Tuning a helical minibinder against an HxlR-type protein

An arginine projected from a helix of the target, a bacterial HTH HxlR-type domain-containing protein, and met acidic, aromatic and aliphatic side chains of the 76-residue binder. Structures and rankings here were all computed, with no affinity ever measured.

Target sequence: MEAAISLIDGKWKCVILWHLFNEGTLRFNEIRKRVPSITQRMLTNQLRELEQDGIIHREVYPQVPPKVEYCLTDLGQSLEKILFALKQWGDAHIDQFGKLTLVDGHSNP

Starting binder: SLEERKERKVQEARDLMQEQRDLYEEAMENAGSEEERARIREEYLDNIEQIFAIYLYEADEETADRFENLMMAFMQ

Predicted starting complex, target first:
């Protein structure tokens, strides 16, 4: 349990993986713009850890200007069910807390 | 040597960022609208970020400070 959590723990890693999962391959700046409040140094550190753990693939294109792209590995792709379950749980509970406070005891579904 | 390689990497990053800034300044001189200027600035900043991300990846903490200072200077 602890080892698995450490691969994706914190605010940033799951959010990064979600965007790569939905969009496939993204450039560094495209990821940064999708993750509010992350700094460029923090994003680089998160991406390095994810690559070192085998979850994402990093590709550098030595052109002018140079380009760096990121995508999920097969291991990273295998996290799909976990990420979807987390999203479904969040969506279901946010709606419930916003709509259904004490409804069962009084009135409509 | 290792120290010579680190200095070369910092200089490479600076040269790439300067090249992007030269292109940015030229494009801004020729821009015809506020919308075009905003797009040119965004593209420039994106290019500086990509150079930073590439060179930061292999850097130790001391060299990482140098790359961050470069990025901050070029994003002014």

That arginine was Arg41. The binder's second helix ran across the site, its third lay beside Arg41, and its first reached the target's Pro65 and Pro66. Each candidate made substitutions in the incumbent, the best binder so far, and was compared with it.

The first candidate changed isoleucine 54 to tyrosine and tyrosine 57 to aspartate. Ile54 had rested on the target's Val60, Pro66 and Val68, while Tyr57 lay against Arg48 and Arg58 and hydrogen-bonded to Glu51. The candidate ranked lower. Tyr54 kept the same neighbours, but Asp57, though paired with Arg58, lost Arg48 and brought a probably unfavourable negative charge near Glu51.

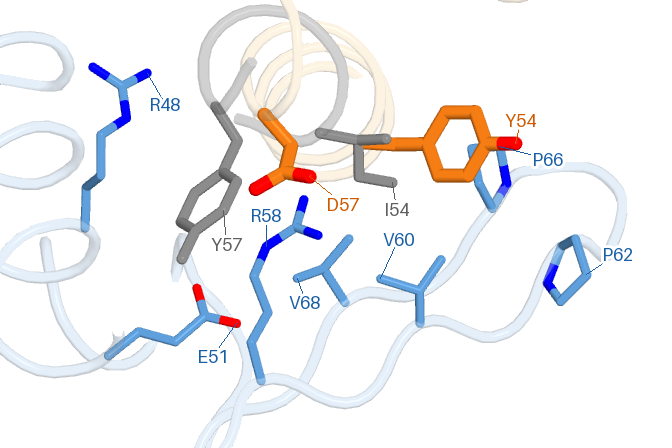
Isoleucine 54 to tyrosine and tyrosine 57 to aspartate near target Arg48, Glu51, Arg58 and Val60, with old side chains gray, new ones orange and target residues blue. These views use one predicted model apiece and draw its polar contacts as dashes; the text goes by what most predictions agree on, which may be fewer bonds.

Next came alanine 53 to glycine and leucine 56 to aspartate, at positions touching the target's Phe28 and its Arg41 and Thr44, respectively. The ranking hardly moved, and the incumbent stayed. Asp56 hydrogen-bonded to Thr44 and the binder's Phe52 picked up Phe28, perhaps offsetting the lost packing.

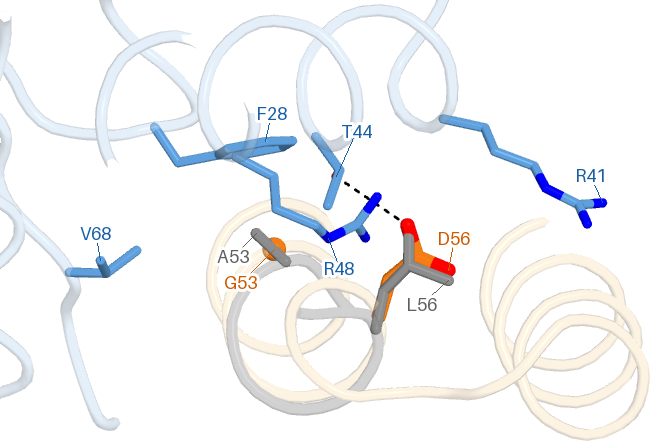
Leucine 56 to aspartate and alanine 53 to glycine, with target Phe28, Arg41 and Thr44.

Aspartate 46 to glutamate was paired with glutamate 68 to leucine. Asp46 had engaged the target's Asn29 and Lys33, and Glu68 had formed a salt bridge with Arg41. This pair ranked lower. Glu46 kept Lys33 but lost the hydrogen bond to Asn29, and Leu68 found no stable partner, so either polar loss could have been responsible.

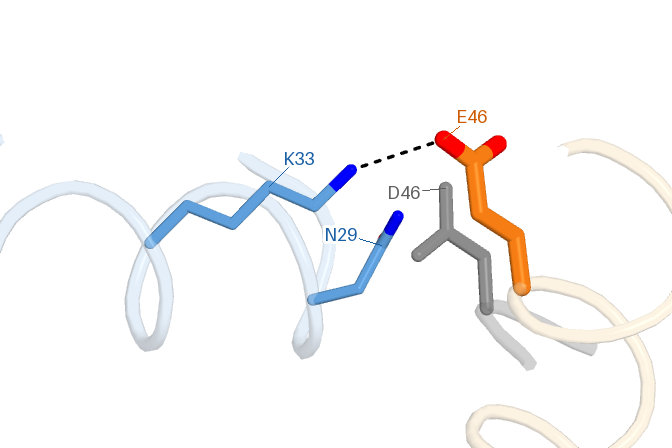
Aspartate 46 to glutamate beside target Asn29 and Lys33.

Alanine 53 to aspartate and tyrosine 57 to proline altered the contact with target Phe28 and the ring lying on Arg48 and Arg58. The result ranked far lower. Asp53 hydrogen-bonded to the target's Thr44 and Tyr70, but Pro57 lost Glu51 and Arg58. Proline may have strained the helix, and partly burying a carboxylate may have added to the cost.

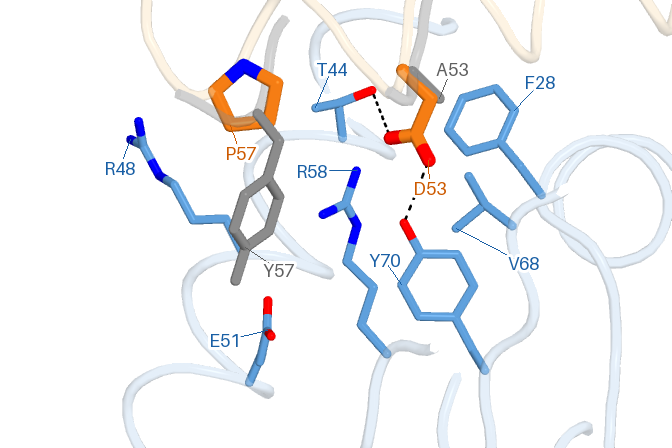
Alanine 53 to aspartate and tyrosine 57 to proline, with target Phe28, Thr44, Arg48 and Tyr70.

Another candidate combined glutamine 50 to valine with alanine 53 to tyrosine. Gln50 had touched the target's Arg27 and hydrogen-bonded to the Val68 backbone, while Ala53 met Phe28. It ranked below the incumbent. Tyr53 reached widely, bonding to the target's Arg58 and Tyr70, but Val50 only touched Pro66. The missing backbone bond, or crowding by the ring, may have outweighed those gains.

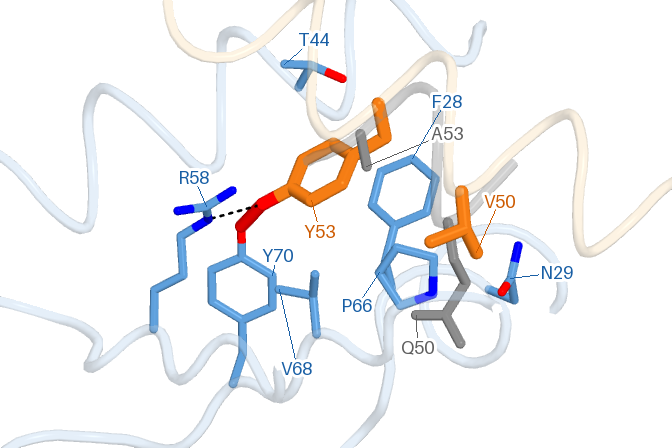
Alanine 53 to tyrosine and glutamine 50 to valine, with target Phe28, Pro66, Val68 and Tyr70.

Glutamate 49 to glutamine and aspartate 65 to asparagine neutralised the partners of target Arg32 and Arg41. The ranking fell steeply. Both amides still hydrogen-bonded to their arginines, and since the shapes scarcely changed, the likely loss was charge at one or both positions.

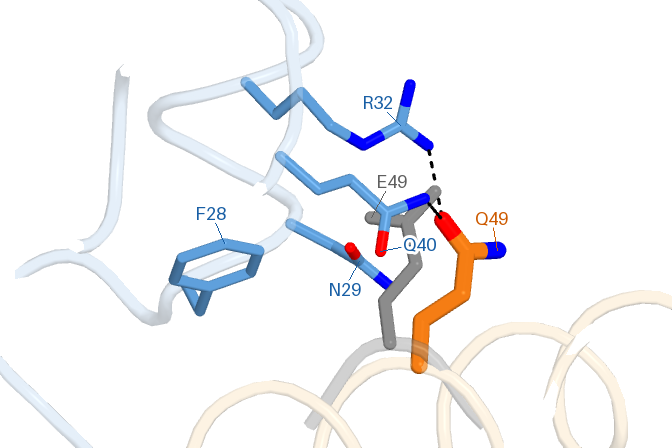
Glutamate 49 to glutamine among target Asn29, Arg32 and Gln40.

Glutamate 49 to lysine came with glutamine 50 to methionine, replacing residues bonded to the target's Arg32 and Gln40 and to its Val68 backbone. This candidate ranked far lower. The complex could not be modelled reliably, so repulsion between Lys49 and Arg32 was only a chemical guess.

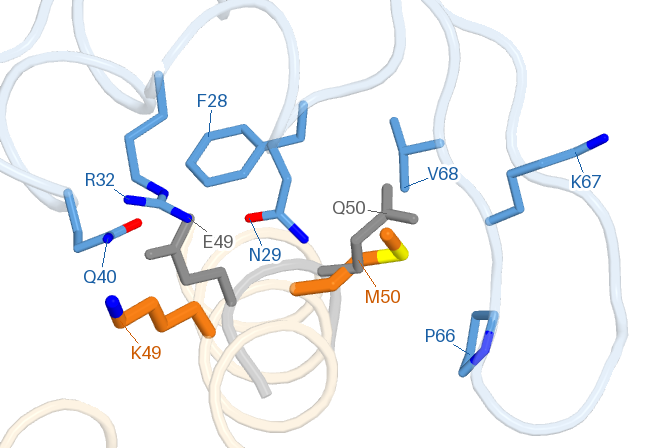
Glutamine 50 to methionine and glutamate 49 to lysine, with target Arg32, Gln40 and Val68.

Glutamine 50 to glutamate and leucine 56 to isoleucine changed the neighbour of target Arg27 and Val68 and the residue resting on Arg41 and Thr44. The pair ranked higher and became the incumbent. Glu50 kept the Val68 backbone bond, packed against Lys67 and Val68, and formed a salt bridge with Arg27. Ile56 retained leucine's packing and added a main-chain bond to Arg48. The new charge pair was a plausible cause, though it was not tested alone.

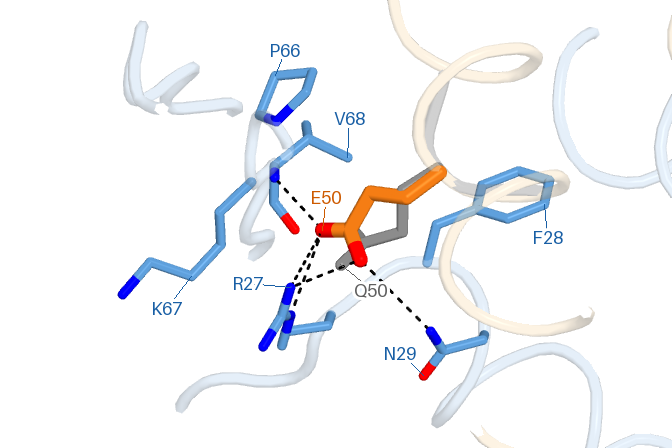
Glutamine 50 to glutamate near target Arg27, Lys67 and Val68.

On that background came phenylalanine 52 to serine and aspartate 65 to tryptophan. Phe52 had lain on the target's Gln40 and Arg41, and Asp65 had paired with Arg41. A much lower ranking followed. Ser52 hydrogen-bonded to Gln40 and Trp65 merely grazed Arg41, which probably suffered from losing both its aromatic cover and a countercharge.

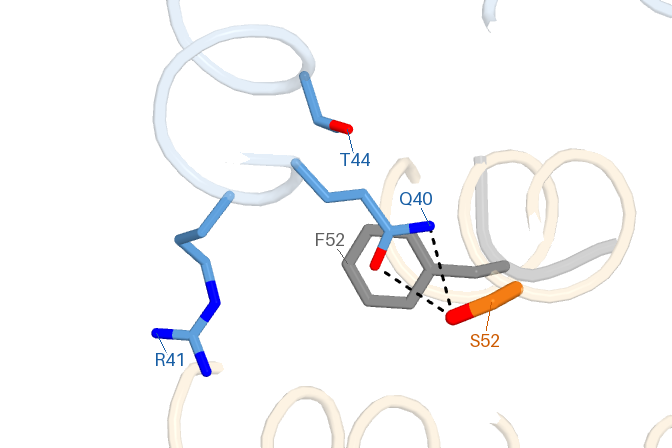
Phenylalanine 52 to serine beside target Gln40, Arg41 and Thr44.

Glutamine 20 to methionine and isoleucine 56 to alanine replaced side chains packed on target Pro65 and on Arg41 and Thr44. Ranking higher, this candidate took over as incumbent. Met20 stayed on Pro65, while Ala56 only brushed Thr44 and Arg48. Methionine may have suited the nonpolar proline ring, and alanine favours helices, but the contacts did not explain the gain.

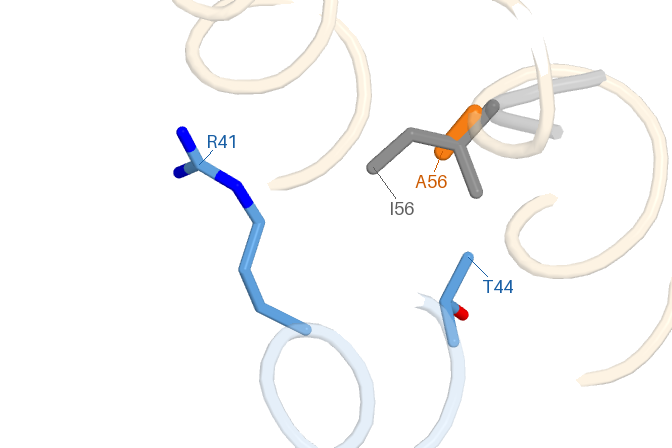
Isoleucine 56 to alanine, with target Arg41 and Thr44.

Alanine 56 to tyrosine and alanine 64 to aspartate then enlarged residues that had only skimmed the target, the former at Thr44 and Arg48, the latter at Arg41. They ranked lower. Tyr56 hydrogen-bonded to the target's Arg41 and Asn45, while Asp64 made little contact. The binder's Glu61 lost its main-chain bond to Arg41, hinting at a disturbed fit.

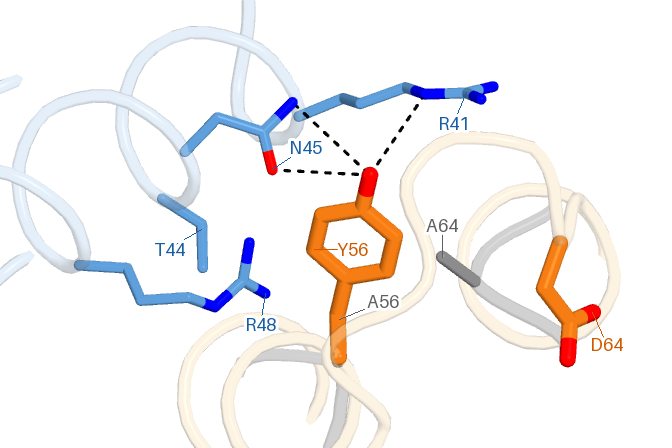
Alanine 56 to tyrosine and alanine 64 to aspartate near target Arg41, Asn45 and Arg48.

Glutamate 49 to lysine returned alongside tyrosine 57 to glutamate, replacing the partners of target Arg32 and of Arg48, Glu51 and Arg58. The candidate ranked well down, far below the incumbent. Lys49 sat near Arg32 and Glu57 near Glu51, and these like charges apparently outweighed the salt bridge from Glu57 to Arg58.

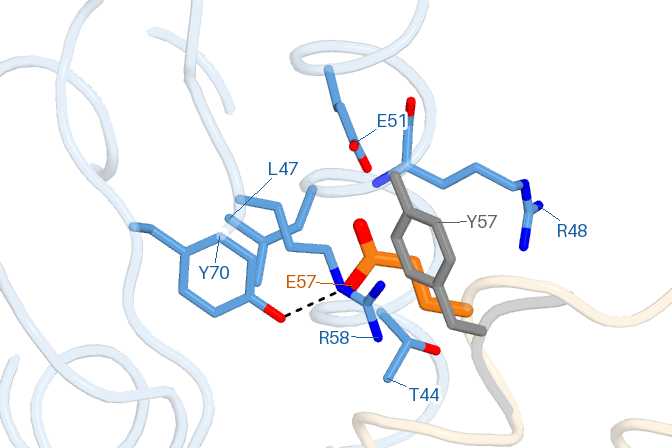
Tyrosine 57 to glutamate among target Arg48, Glu51, Arg58 and Tyr70.

Glutamate 50 to leucine and phenylalanine 52 to leucine removed the acid bonded to target Arg27, Asn29 and the Val68 backbone, and the ring on Gln40 and Arg41. This too ranked far lower. No trustworthy binding mode emerged, although leucine could not have supplied the polar bonds of Glu50.

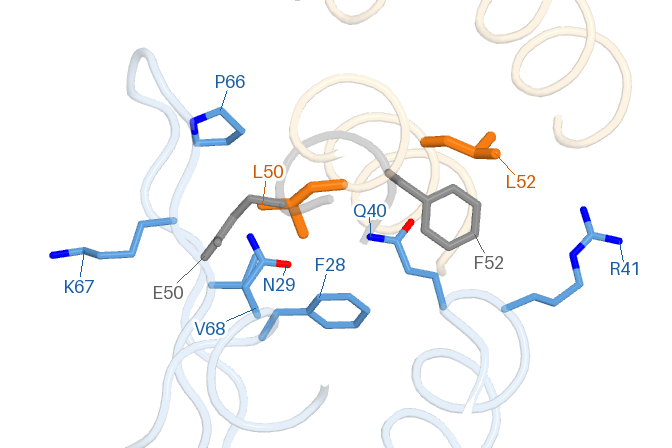
Glutamate 50 to leucine and phenylalanine 52 to leucine, with target Asn29, Gln40, Arg41 and Val68.

Leucine 16 to methionine and aspartate 65 to phenylalanine changed the contact with target Val64 and Pro66 and a salt bridge to Arg41. The pair ranked lower. Met16 scarcely reached Pro66 and Phe65 scarcely reached Arg41, so both plausibly loosened the interface.

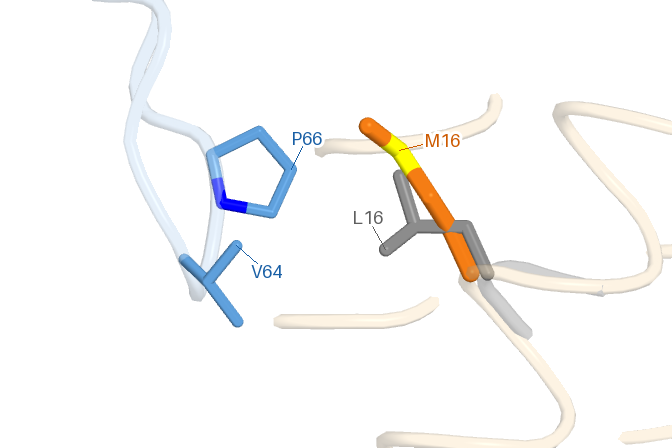
Leucine 16 to methionine beside target Val64 and Pro66.

Phenylalanine 52 to leucine was also tried with glutamate 61 to alanine. Phe52 had covered target Gln40 and Arg41, and Glu61 held Arg41 through both its charge and its main chain. The ranking dropped sharply. Leu52 retained only Gln40 and Ala61 made little contact, again pointing to lost support for Arg41.

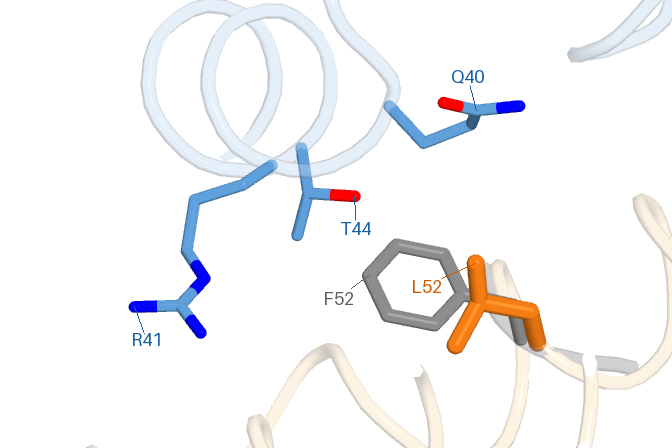
Phenylalanine 52 to leucine, with target Gln40, Arg41 and Thr44.

Alanine 64 to arginine and aspartate 65 to glutamate altered a glancing contact and a salt bridge, both with target Arg41. This candidate ranked far lower. Arg64 hydrogen-bonded to the target's Asn45 but lay against Arg41 and Arg48, where its charge was probably unwelcome. Glu65, although still acidic, lost the salt bridge.

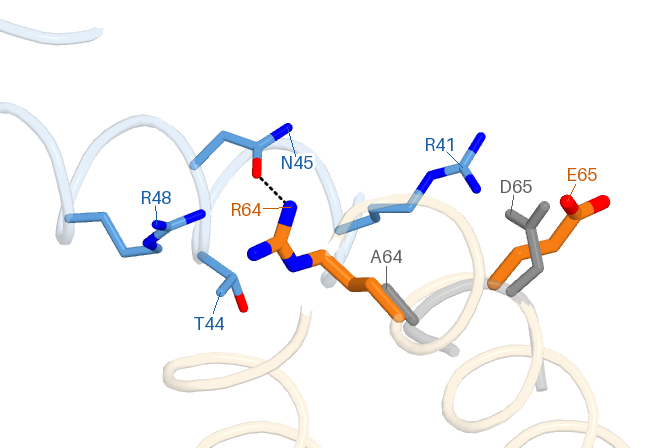
Alanine 64 to arginine and aspartate 65 to glutamate near target Arg41, Asn45 and Arg48.

The best design therefore carried glutamine 20 to methionine, glutamine 50 to glutamate and leucine 56 to alanine, by way of isoleucine. It ranked far higher than the start, with a confidently predicted interface.

Final binder: SLEERKERKVQEARDLMQEMRDLYEEAMENAGSEEERARIREEYLDNIEEIFAIYAYEADEETADRFENLMMAFMQ

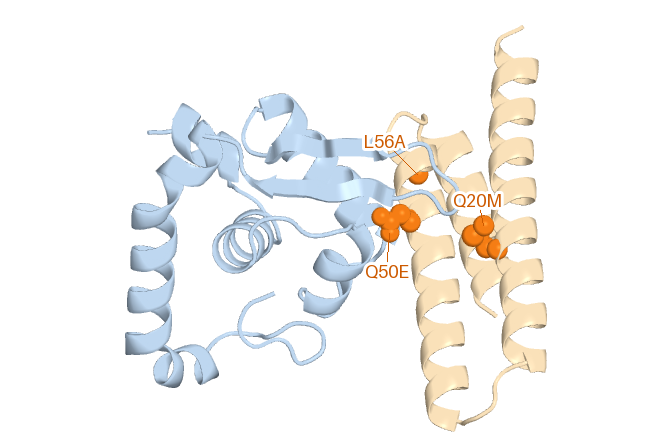
The whole final complex, with the target pale blue, the binder pale orange and side chains that differ from the start as orange spheres.

Because substitutions came in pairs, the lessons for single positions remained inferences. The predictions favoured acids facing this basic site: binder Glu49 for target Arg32, Glu50 for Arg27 and the Val68 backbone, Asp46 for Lys33, and Glu61, Asp65 and Glu68 around Arg41. They favoured aromatic rings at binder positions 52, over Gln40 and Arg41, and 57, against Arg48 and Arg58 with a hydroxyl for Glu51. Nonpolar Leu16, Met20, Ile51 and Ile54 covered the target's proline loop and nearby valines. Small residues suited 53 and 64, while 56 accepted anything from alanine to isoleucine or aspartate, although the tyrosine candidate fell. The predictions argued against positive charge at 49 or 64, an acid or proline at 57, a nonpolar residue at 50, and trading away the ring at 52 or the aspartate at 65, even for new contacts elsewhere.